# Designing a minibinder against a cyclase/dehydrase

A site that mixes charge with hydrophobic surface poses a chemical problem: a binder must cover the nonpolar parts without leaving charged groups stripped of water and unpartnered. On this cyclase/dehydrase, lysines and arginines lie beside loops and a helix rich in small or nonpolar residues. The binder has 80 residues and meets the site with two helices. All structures and binding effects here are computed, not measured.

Target sequence: MSAVVVTAELPAPPERVWAVVMDPTQFERWVTIHKELISTDSGPPRVGFKMAQRYVIRGAPVKVKWVLEELTPPFHAHWEGKGPAGAKAHIEYHLEPHGEGTLFHYRNEFVAPMGPLGAVASRALMGGIPEREAHASLARLKDLLRD

Starting binder: LLFKSEEELERFAQKKLKKARKFMIEEQKEFMKEDEDASDESKAIDRRGFYMFMRMFERLFRIALRIMNREAKEAAEAAQ

Computed backbone of the complex, before any changes:
Amino acid sequence: MSAVVVTAELPAPPERVWAVVMDPTQFERWVTIHKELISTDSGPPRVGFKMAQRYVIRGAPVKVKWVLEELTPPFHAHWEGKGPAGAKAHIEYHLEPHGEGTLFHYRNEFVAPMGPLGAVASRALMGGIPEREAHASLARLKDLLRD
Amino acid sequence: LLFKSEEELERFAQKKLKKARKFMIEEQKEFMKEDEDASDESKAIDRRGFYMFMRMFERLFRIALRIMNREAKEAAEAAQ
Repeated sequence: MSAVVVTAELPAPPERVWAVVMDPTQFERWVTIHKELISTDSGPPRVGFKMAQRYVIRGAPVKVKWVLEELTPPFHAHWEGKGPAGAKAHIEYHLEPHGEGTLFHYRNEFVAPMGPLGAVASRALMGGIPEREAHASLARLKDLLRD
Repeated sequence: LLFKSEEELERFAQKKLKKARKFMIEEQKEFMKEDEDASDESKAIDRRGFYMFMRMFERLFRIALRIMNREAKEAAEAAQ
């Protein structure tokens, strides 16, 4: 399954961007497909930090259970997700200083269940929707940070 | 030239989707088992999402096969 990779210039230093994107309670402000934060560990982001979200994708509710696998504040984070029916997901954030702002690299990958069978279905599923939603989410994030 | 006919394509799809459904059902059972403390409403939402996912997966799988078969036929004709 192919990954979605999107880059955006954000009008805030990396530390401020990090504080927003690594706070699950803020997903409703910028993540277009986010519907509900079901649960989240308390305390700061750390390896093993768990949260669960419900998305709406093509009208379907999709619950994903996330674990933070790697982080290097305020520059890099990697989330691993378990979805319904054996699906997996990966999200990776990379932040770079860029002038007085940040160059934000966002990568997500949805891995359909069933290995090779899933790969066939994934080509049909990807019809541009995940990339469009990623661009829209980063546009919202940019607006959110303009203060 | 992956398939010679629509019947052959559908037979292949039905065989593979039978295995896929079995796998997805078992994975969903484990996924929901981890959520035994969730509310009945939350579980119903997740169950609905699972069924919608399975239906979409099966439809998209068949569409993908037809696209791949068409592309294979076009490539064979272009090589002529």

Each candidate changes the running best, initially the starting binder, and is compared with it.

## 1. Met24Val

Binder Met24, in the first helix, rests against target Ala85 and Pro113. Valine is predicted to weaken binding and is dropped. It touches target Ala85 and Met114, while binder Phe53 loses Ala85. A short, branched side chain probably fills this space between loops less well than flexible methionine.

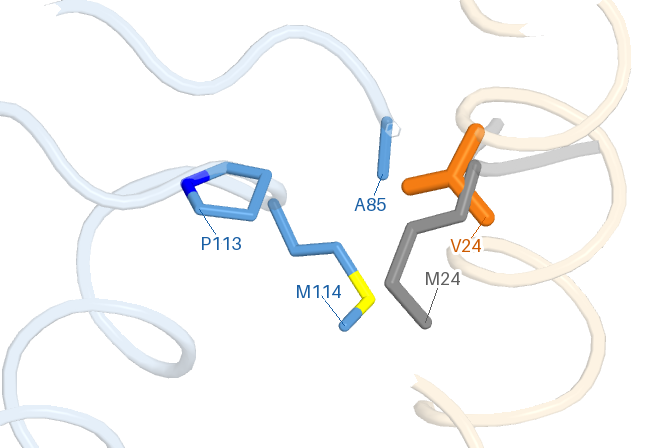
Met24Val near target Ala85, Pro113 and Met114, with the old side chain gray, the new one orange and target residues blue. Each close-up shows one of several predicted models, with close polar atoms joined by dashes; a bond that most other predictions lack is treated as absent in the text.

## 2. Phe31Leu + Glu34Gln + Asp46Gly

Binder Phe31 lies against target Lys63, Lys65 and Gly83, and its backbone hydrogen-bonds to Lys65. Glu34 forms a salt bridge with target Lys65, as Asp46 does with target Arg54 and Lys63. The candidate underperforms badly in silico and is discarded. No reliable binding arrangement emerges, so new contacts cannot be read. Removing an aromatic ring and two acids together may leave this basic patch poorly matched.

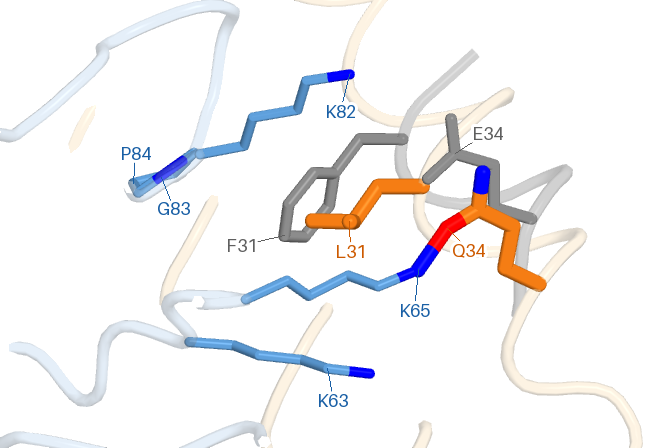
Phe31Leu and Glu34Gln near target Lys63, Lys65 and Gly83.

## 3. Arg48Leu

Binder Arg48, in the second helix, only grazes target Pro61. Predicted binding is essentially unchanged, and arginine stays. Leucine makes no lasting target contact, suggesting a peripheral position.

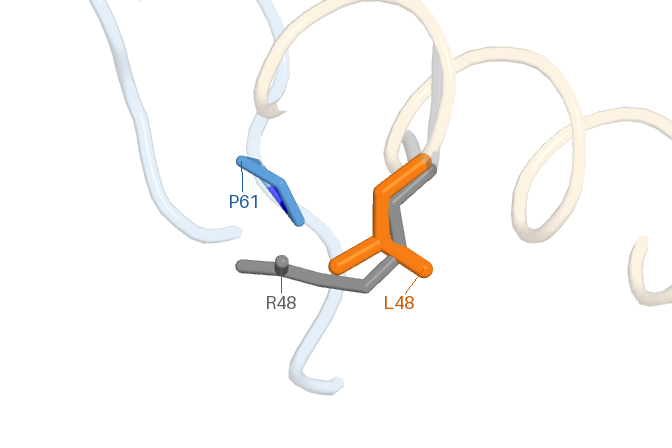
Arg48Leu beside target Pro61.

## 4. Asp46Gly

Binder Asp46 pairs with target Arg54 and Lys63 on the strands. Glycine alone is expected to hurt and is not kept. It hardly reaches Arg54, although binder Phe31 gains target Pro84. The lost salt bridges are the likely cost, but this milder setback suggests they explain only part of candidate 2.

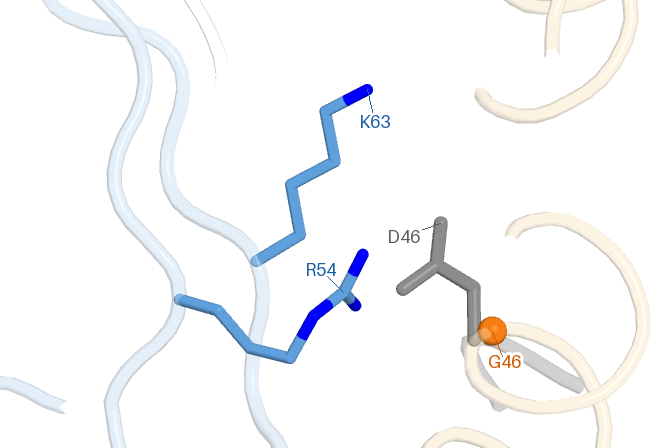
Asp46Gly with target Arg54 and Lys63.

## 5. Glu27Asp + Glu34Gln + Leu65His

Binder Glu27 contacts target Ala85 and Gly86, Glu34 pairs with target Lys65, and Leu65 brushes target Val120. The combination is predicted to diminish binding and is set aside. Asp27 adds a hydrogen bond to the target's Gly86 backbone, His65 meets target Leu117, and binder Phe23 loses target Pro113. Gln34 holds target Lys65 by a hydrogen bond only. That lost charge pairing is a plausible cause, though it is not isolated.

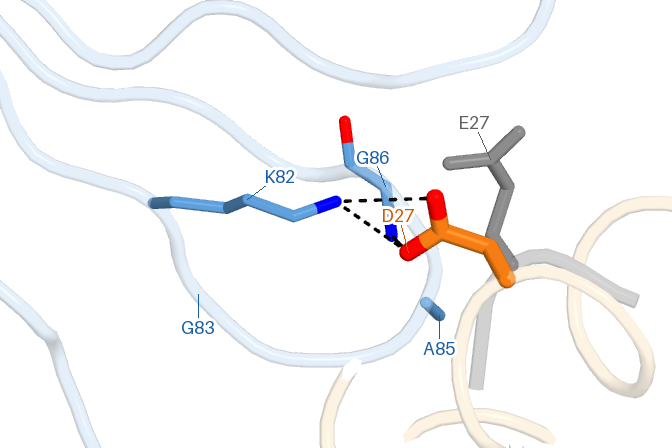
Glu27Asp near target Ala85 and Gly86.

## 6. Leu60Ile

Binder Leu60 sits against target Ala124 and Leu125, where the target helix ends. The candidate performs about equally in silico, so leucine remains. Isoleucine keeps those contacts and adds target Ala121, but rearranging the same hydrocarbon bulk seems to offer little.

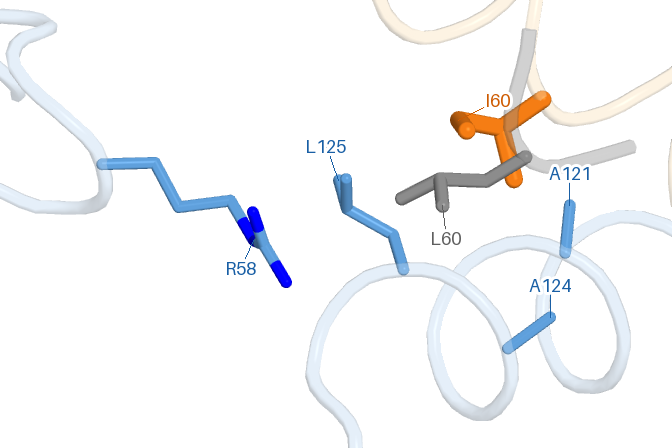
Leu60Ile among target Arg58, Ala121, Ala124 and Leu125.

## 7. Leu60Asp

The same binder leucine, against target Ala124 and Leu125, now becomes an acid. This change is predicted to strengthen binding and enters the running best. Asp60 retains both contacts and forms a salt bridge with target Arg58, while binder Phe61 gains target Ala121. The charge pairing, which neither leucine nor isoleucine can offer, probably explains the gain. A position with nonpolar contacts can still have a charged partner within reach.

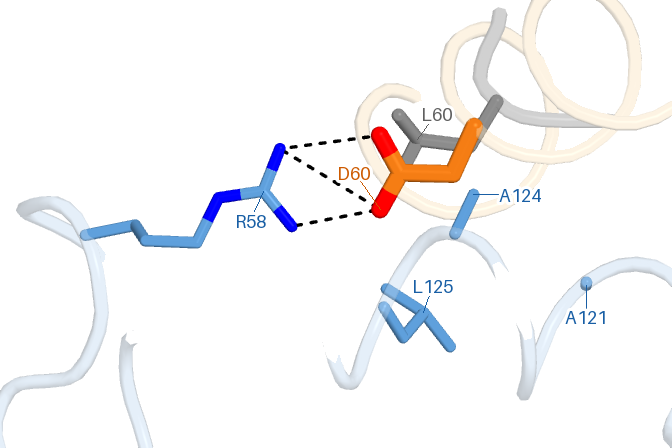
Leu60Asp with target Arg58, Ala121, Ala124 and Leu125.

## 8. Ser42Ile + Asp46Gln + Met56Trp

Binder Ser42 hydrogen-bonds to target Arg54, Asp46 bridges target Arg54 and Lys63, and Met56 leans on target Arg58. Together the changes are expected to hurt, and none is retained. Trp56 spreads over target Ile57, Arg58 and Ala60, but Ile42 loses steady contact and Gln46 only skims target Lys63. Binder Asp35 also loses its bridge to target Lys65. The broken charge pairs may outweigh the added packing.

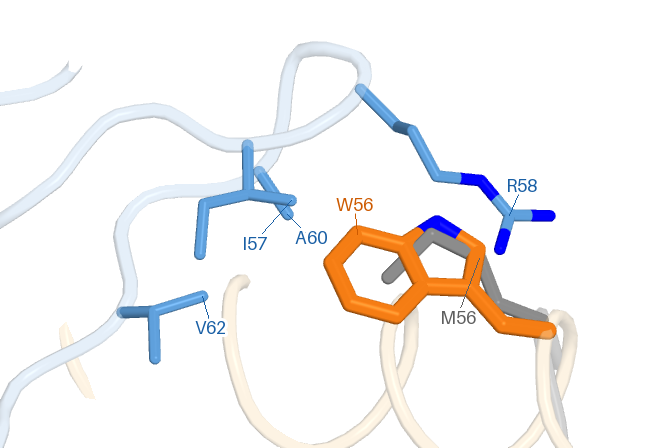
Met56Trp near target Ile57, Arg58 and Ala60.

## 9. Glu27Ile

Binder Glu27 lies against the target's Ala85 and Gly86. Isoleucine leaves predicted binding about level and is not adopted here. It keeps both contacts, so the charge appears dispensable. Nearby, binder Met24 and Phe57 gain target Met114 while binder Phe23 and Met24 lose target Pro113, shifts that may cancel.

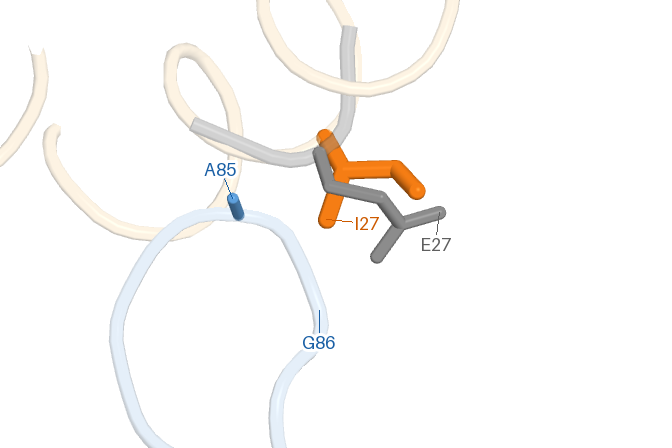
Glu27Ile beside target Ala85 and Gly86.

## 10. Phe31Tyr + Asp35Ala + Gly49Ala

Binder Phe31 covers target Lys63, Lys65 and Gly83, Asp35 bridges both lysines, and Gly49 sits at the edge of target Pro61. This candidate underperforms in silico, leaving the running best intact. Tyr31 adds a hydrogen bond to the target's Lys63 backbone, and Ala49 settles against Pro61. Ala35, however, cannot pair with either lysine. That loss is a likely contributor, though the changes cannot be separated.

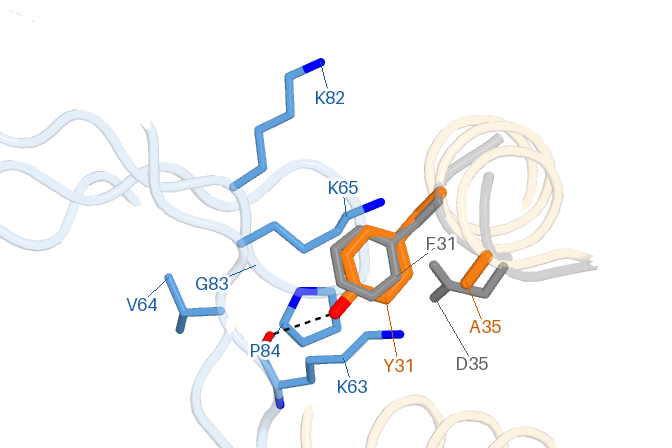
Phe31Tyr and Asp35Ala near target Lys63, Lys65, Gly83 and Pro84.

## 11. Asp46Pro

Binder Asp46 again starts out paired with target Arg54 and Lys63. Proline is predicted to weaken binding sharply and is rejected. The salt bridges vanish, as does binder Ser42's hydrogen bond to Arg54. Proline also lacks the backbone NH that a helix needs, so distortion could explain why it seems costlier than glycine.

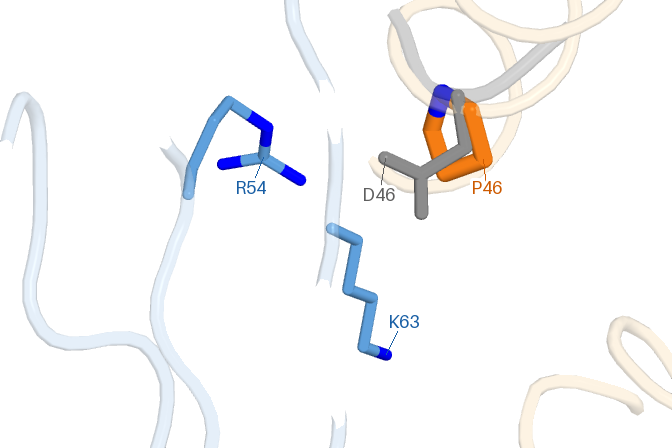
Asp46Pro with target Arg54 and Lys63.

## 12. Met24Leu + Glu34Trp + Gly49Leu

Binder Met24 touches target Ala85 and Pro113, Glu34 now pairs with target Lys65 and Lys82, and Gly49 borders target Pro61. The set is expected to hurt greatly and goes no further. The binder shifts on the target: Leu24 meets Ala85 and Met114, Trp34 meets Lys50 and Lys65, and Leu49 meets Pro61 and Val62. Binder Asp35 loses its bridge to target Lys65. Added bulk and lost charge may both contribute.

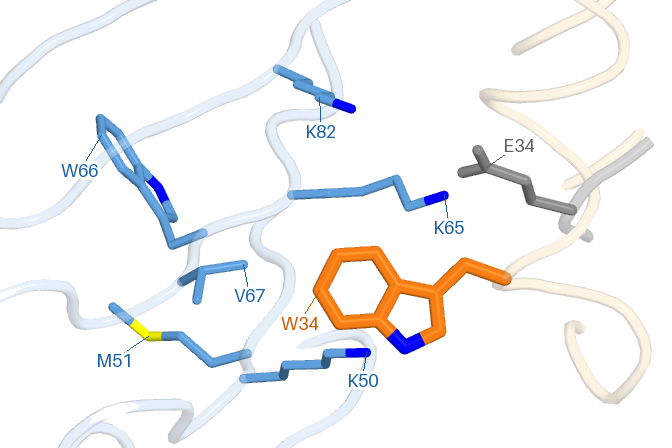
Glu34Trp near target Lys50, Lys65 and Lys82.

## 13. Lys16Gln + Arg59Lys + Glu71Lys

Binder Lys16 contacts target Leu117, Arg59 sits near the like charge of target Arg58, and Glu71 pairs with target Arg123. The predicted net effect is negligible, and the running best stands. Gln16 still touches Leu117, while neither new lysine holds a target contact. Relieved repulsion may offset the lost salt bridge, or both may matter little.

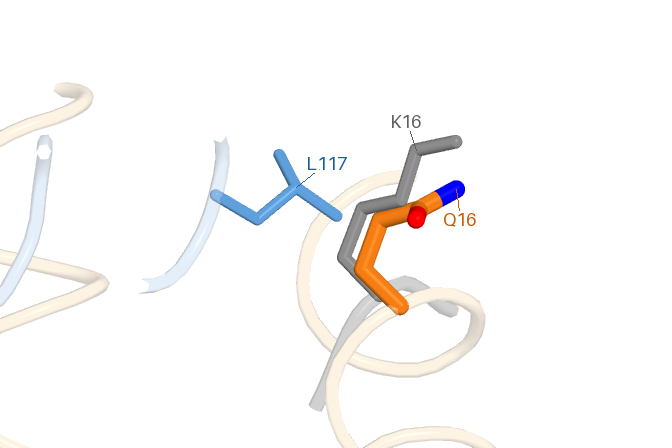
Lys16Gln beside target Leu117.

## 14. Ser42His

Binder Ser42 hydrogen-bonds to target Arg54. Histidine is expected neither to help nor to hurt, so serine stays. His42 bonds to target Glu36 instead, apparently an even exchange.

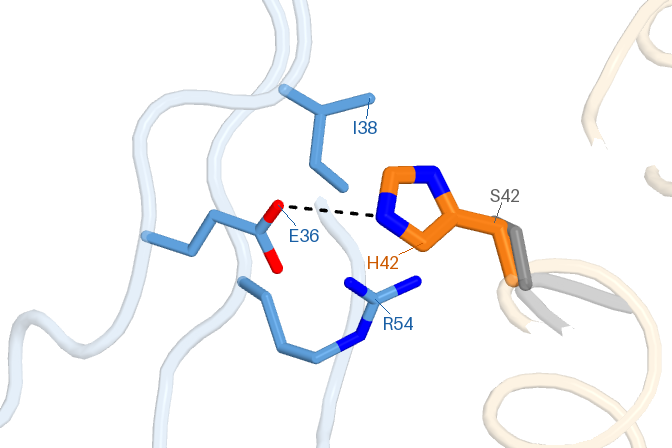
Ser42His near target Glu36 and Arg54.

## 15. Phe23Lys + Glu27Ile + Ala64Gly

Binder Phe23 rests on target Pro113 and Met114, Glu27 on target Ala85 and Gly86, and Ala64 on target Val120. The trio is predicted to boost binding and becomes the running best. Lys23 keeps Met114, Ile27 keeps Ala85, and Gly64 only grazes target Val120 and Arg123. Binder Phe57 gains target Met114 and Leu117, but it also does so with Glu27Ile alone, which is neutral. The contacts therefore do not explain the gain, and no single change earns the credit.

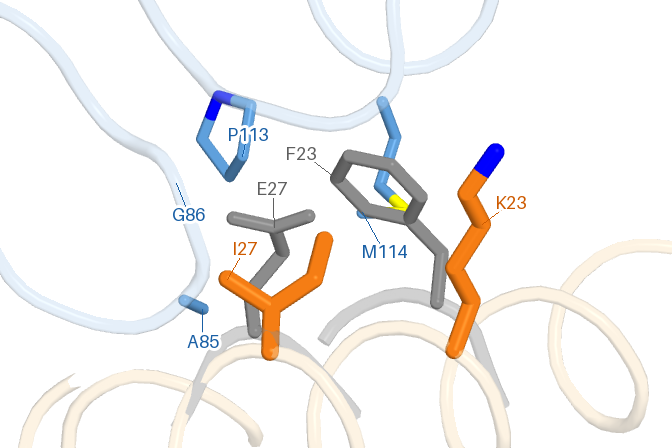
Glu27Ile and Phe23Lys near target Ala85, Gly86, Pro113 and Met114.

## 16. Asp35Trp

Binder Asp35 forms salt bridges with target Lys63 and Lys65. Tryptophan is predicted to diminish binding severely and is discarded. Trp35 lies against target Pro61 instead, while binder Asp46 loses its bridge to target Lys63 and binder Ser42 its bond to target Arg54. Replacing this acid with a bulky ring seems to unsettle the surrounding polar network.

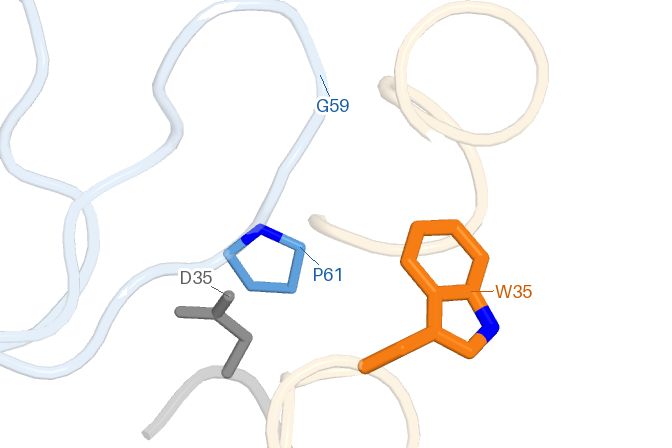
Asp35Trp near target Gly59 and Pro61, with the old binder laid onto the new pose.

## 17. Ile45Glu

Binder Ile45 lies against target Arg54 and Pro61. The candidate ties with the running best in silico and is not kept. Glu45 preserves those contacts and pairs with target Lys35, but binder Arg48 now approaches that same lysine. The repulsion may cancel the attraction.

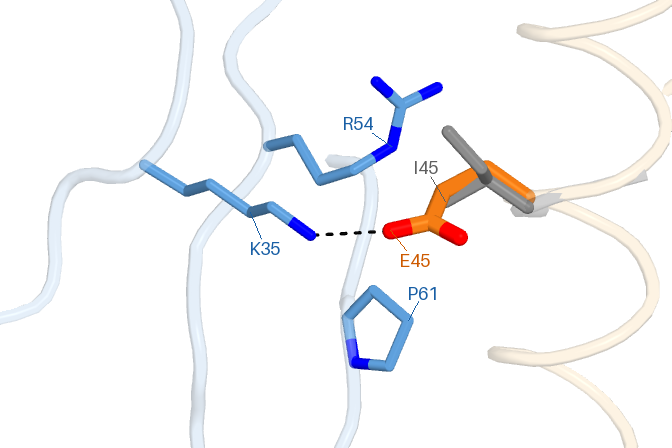
Ile45Glu with target Lys35, Arg54 and Pro61.

## What this target wants

The best design is candidate 15, carrying Phe23Lys + Glu27Ile + Leu60Asp + Ala64Gly. It is predicted to bind far better than the starting binder, with a confidently modelled interface.

Final binder: LLFKSEEELERFAQKKLKKARKKMIEIQKEFMKEDEDASDESKAIDRRGFYMFMRMFERDFRIGLRIMNREAKEAAEAAQ

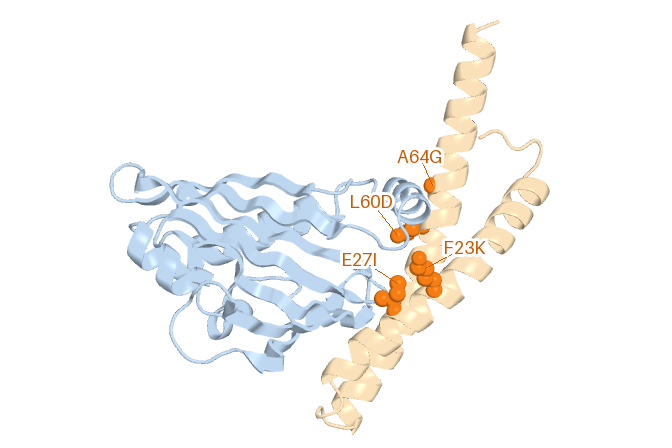
The final complex, with the target pale blue, the binder pale orange and side chains that differ from the start as orange spheres.

The predictions favor acids facing the target's basic residues: binder Asp35 and Asp46 against target Arg54, Lys63 and Lys65, and binder Asp60 against target Arg58. Binder Glu34 probably belongs with them, although it is never changed alone.

The modelled nonpolar interface uses binder Met24 against target Ala85 and Met114, and binder Phe31 across the target's lysine side chains. Binder Phe53, Phe57 and Phe61 cover the target stretch from Phe110 to Ala121, though their importance is untested. Binder positions 27, 42, 45 and 48 tolerate the single changes tried.

The predictions argue against valine at binder position 24, proline at 46, and trading the acids at 35 or 46 for neutral residues. Extra hydrophobic contact does not appear to repay a broken charge network on this target.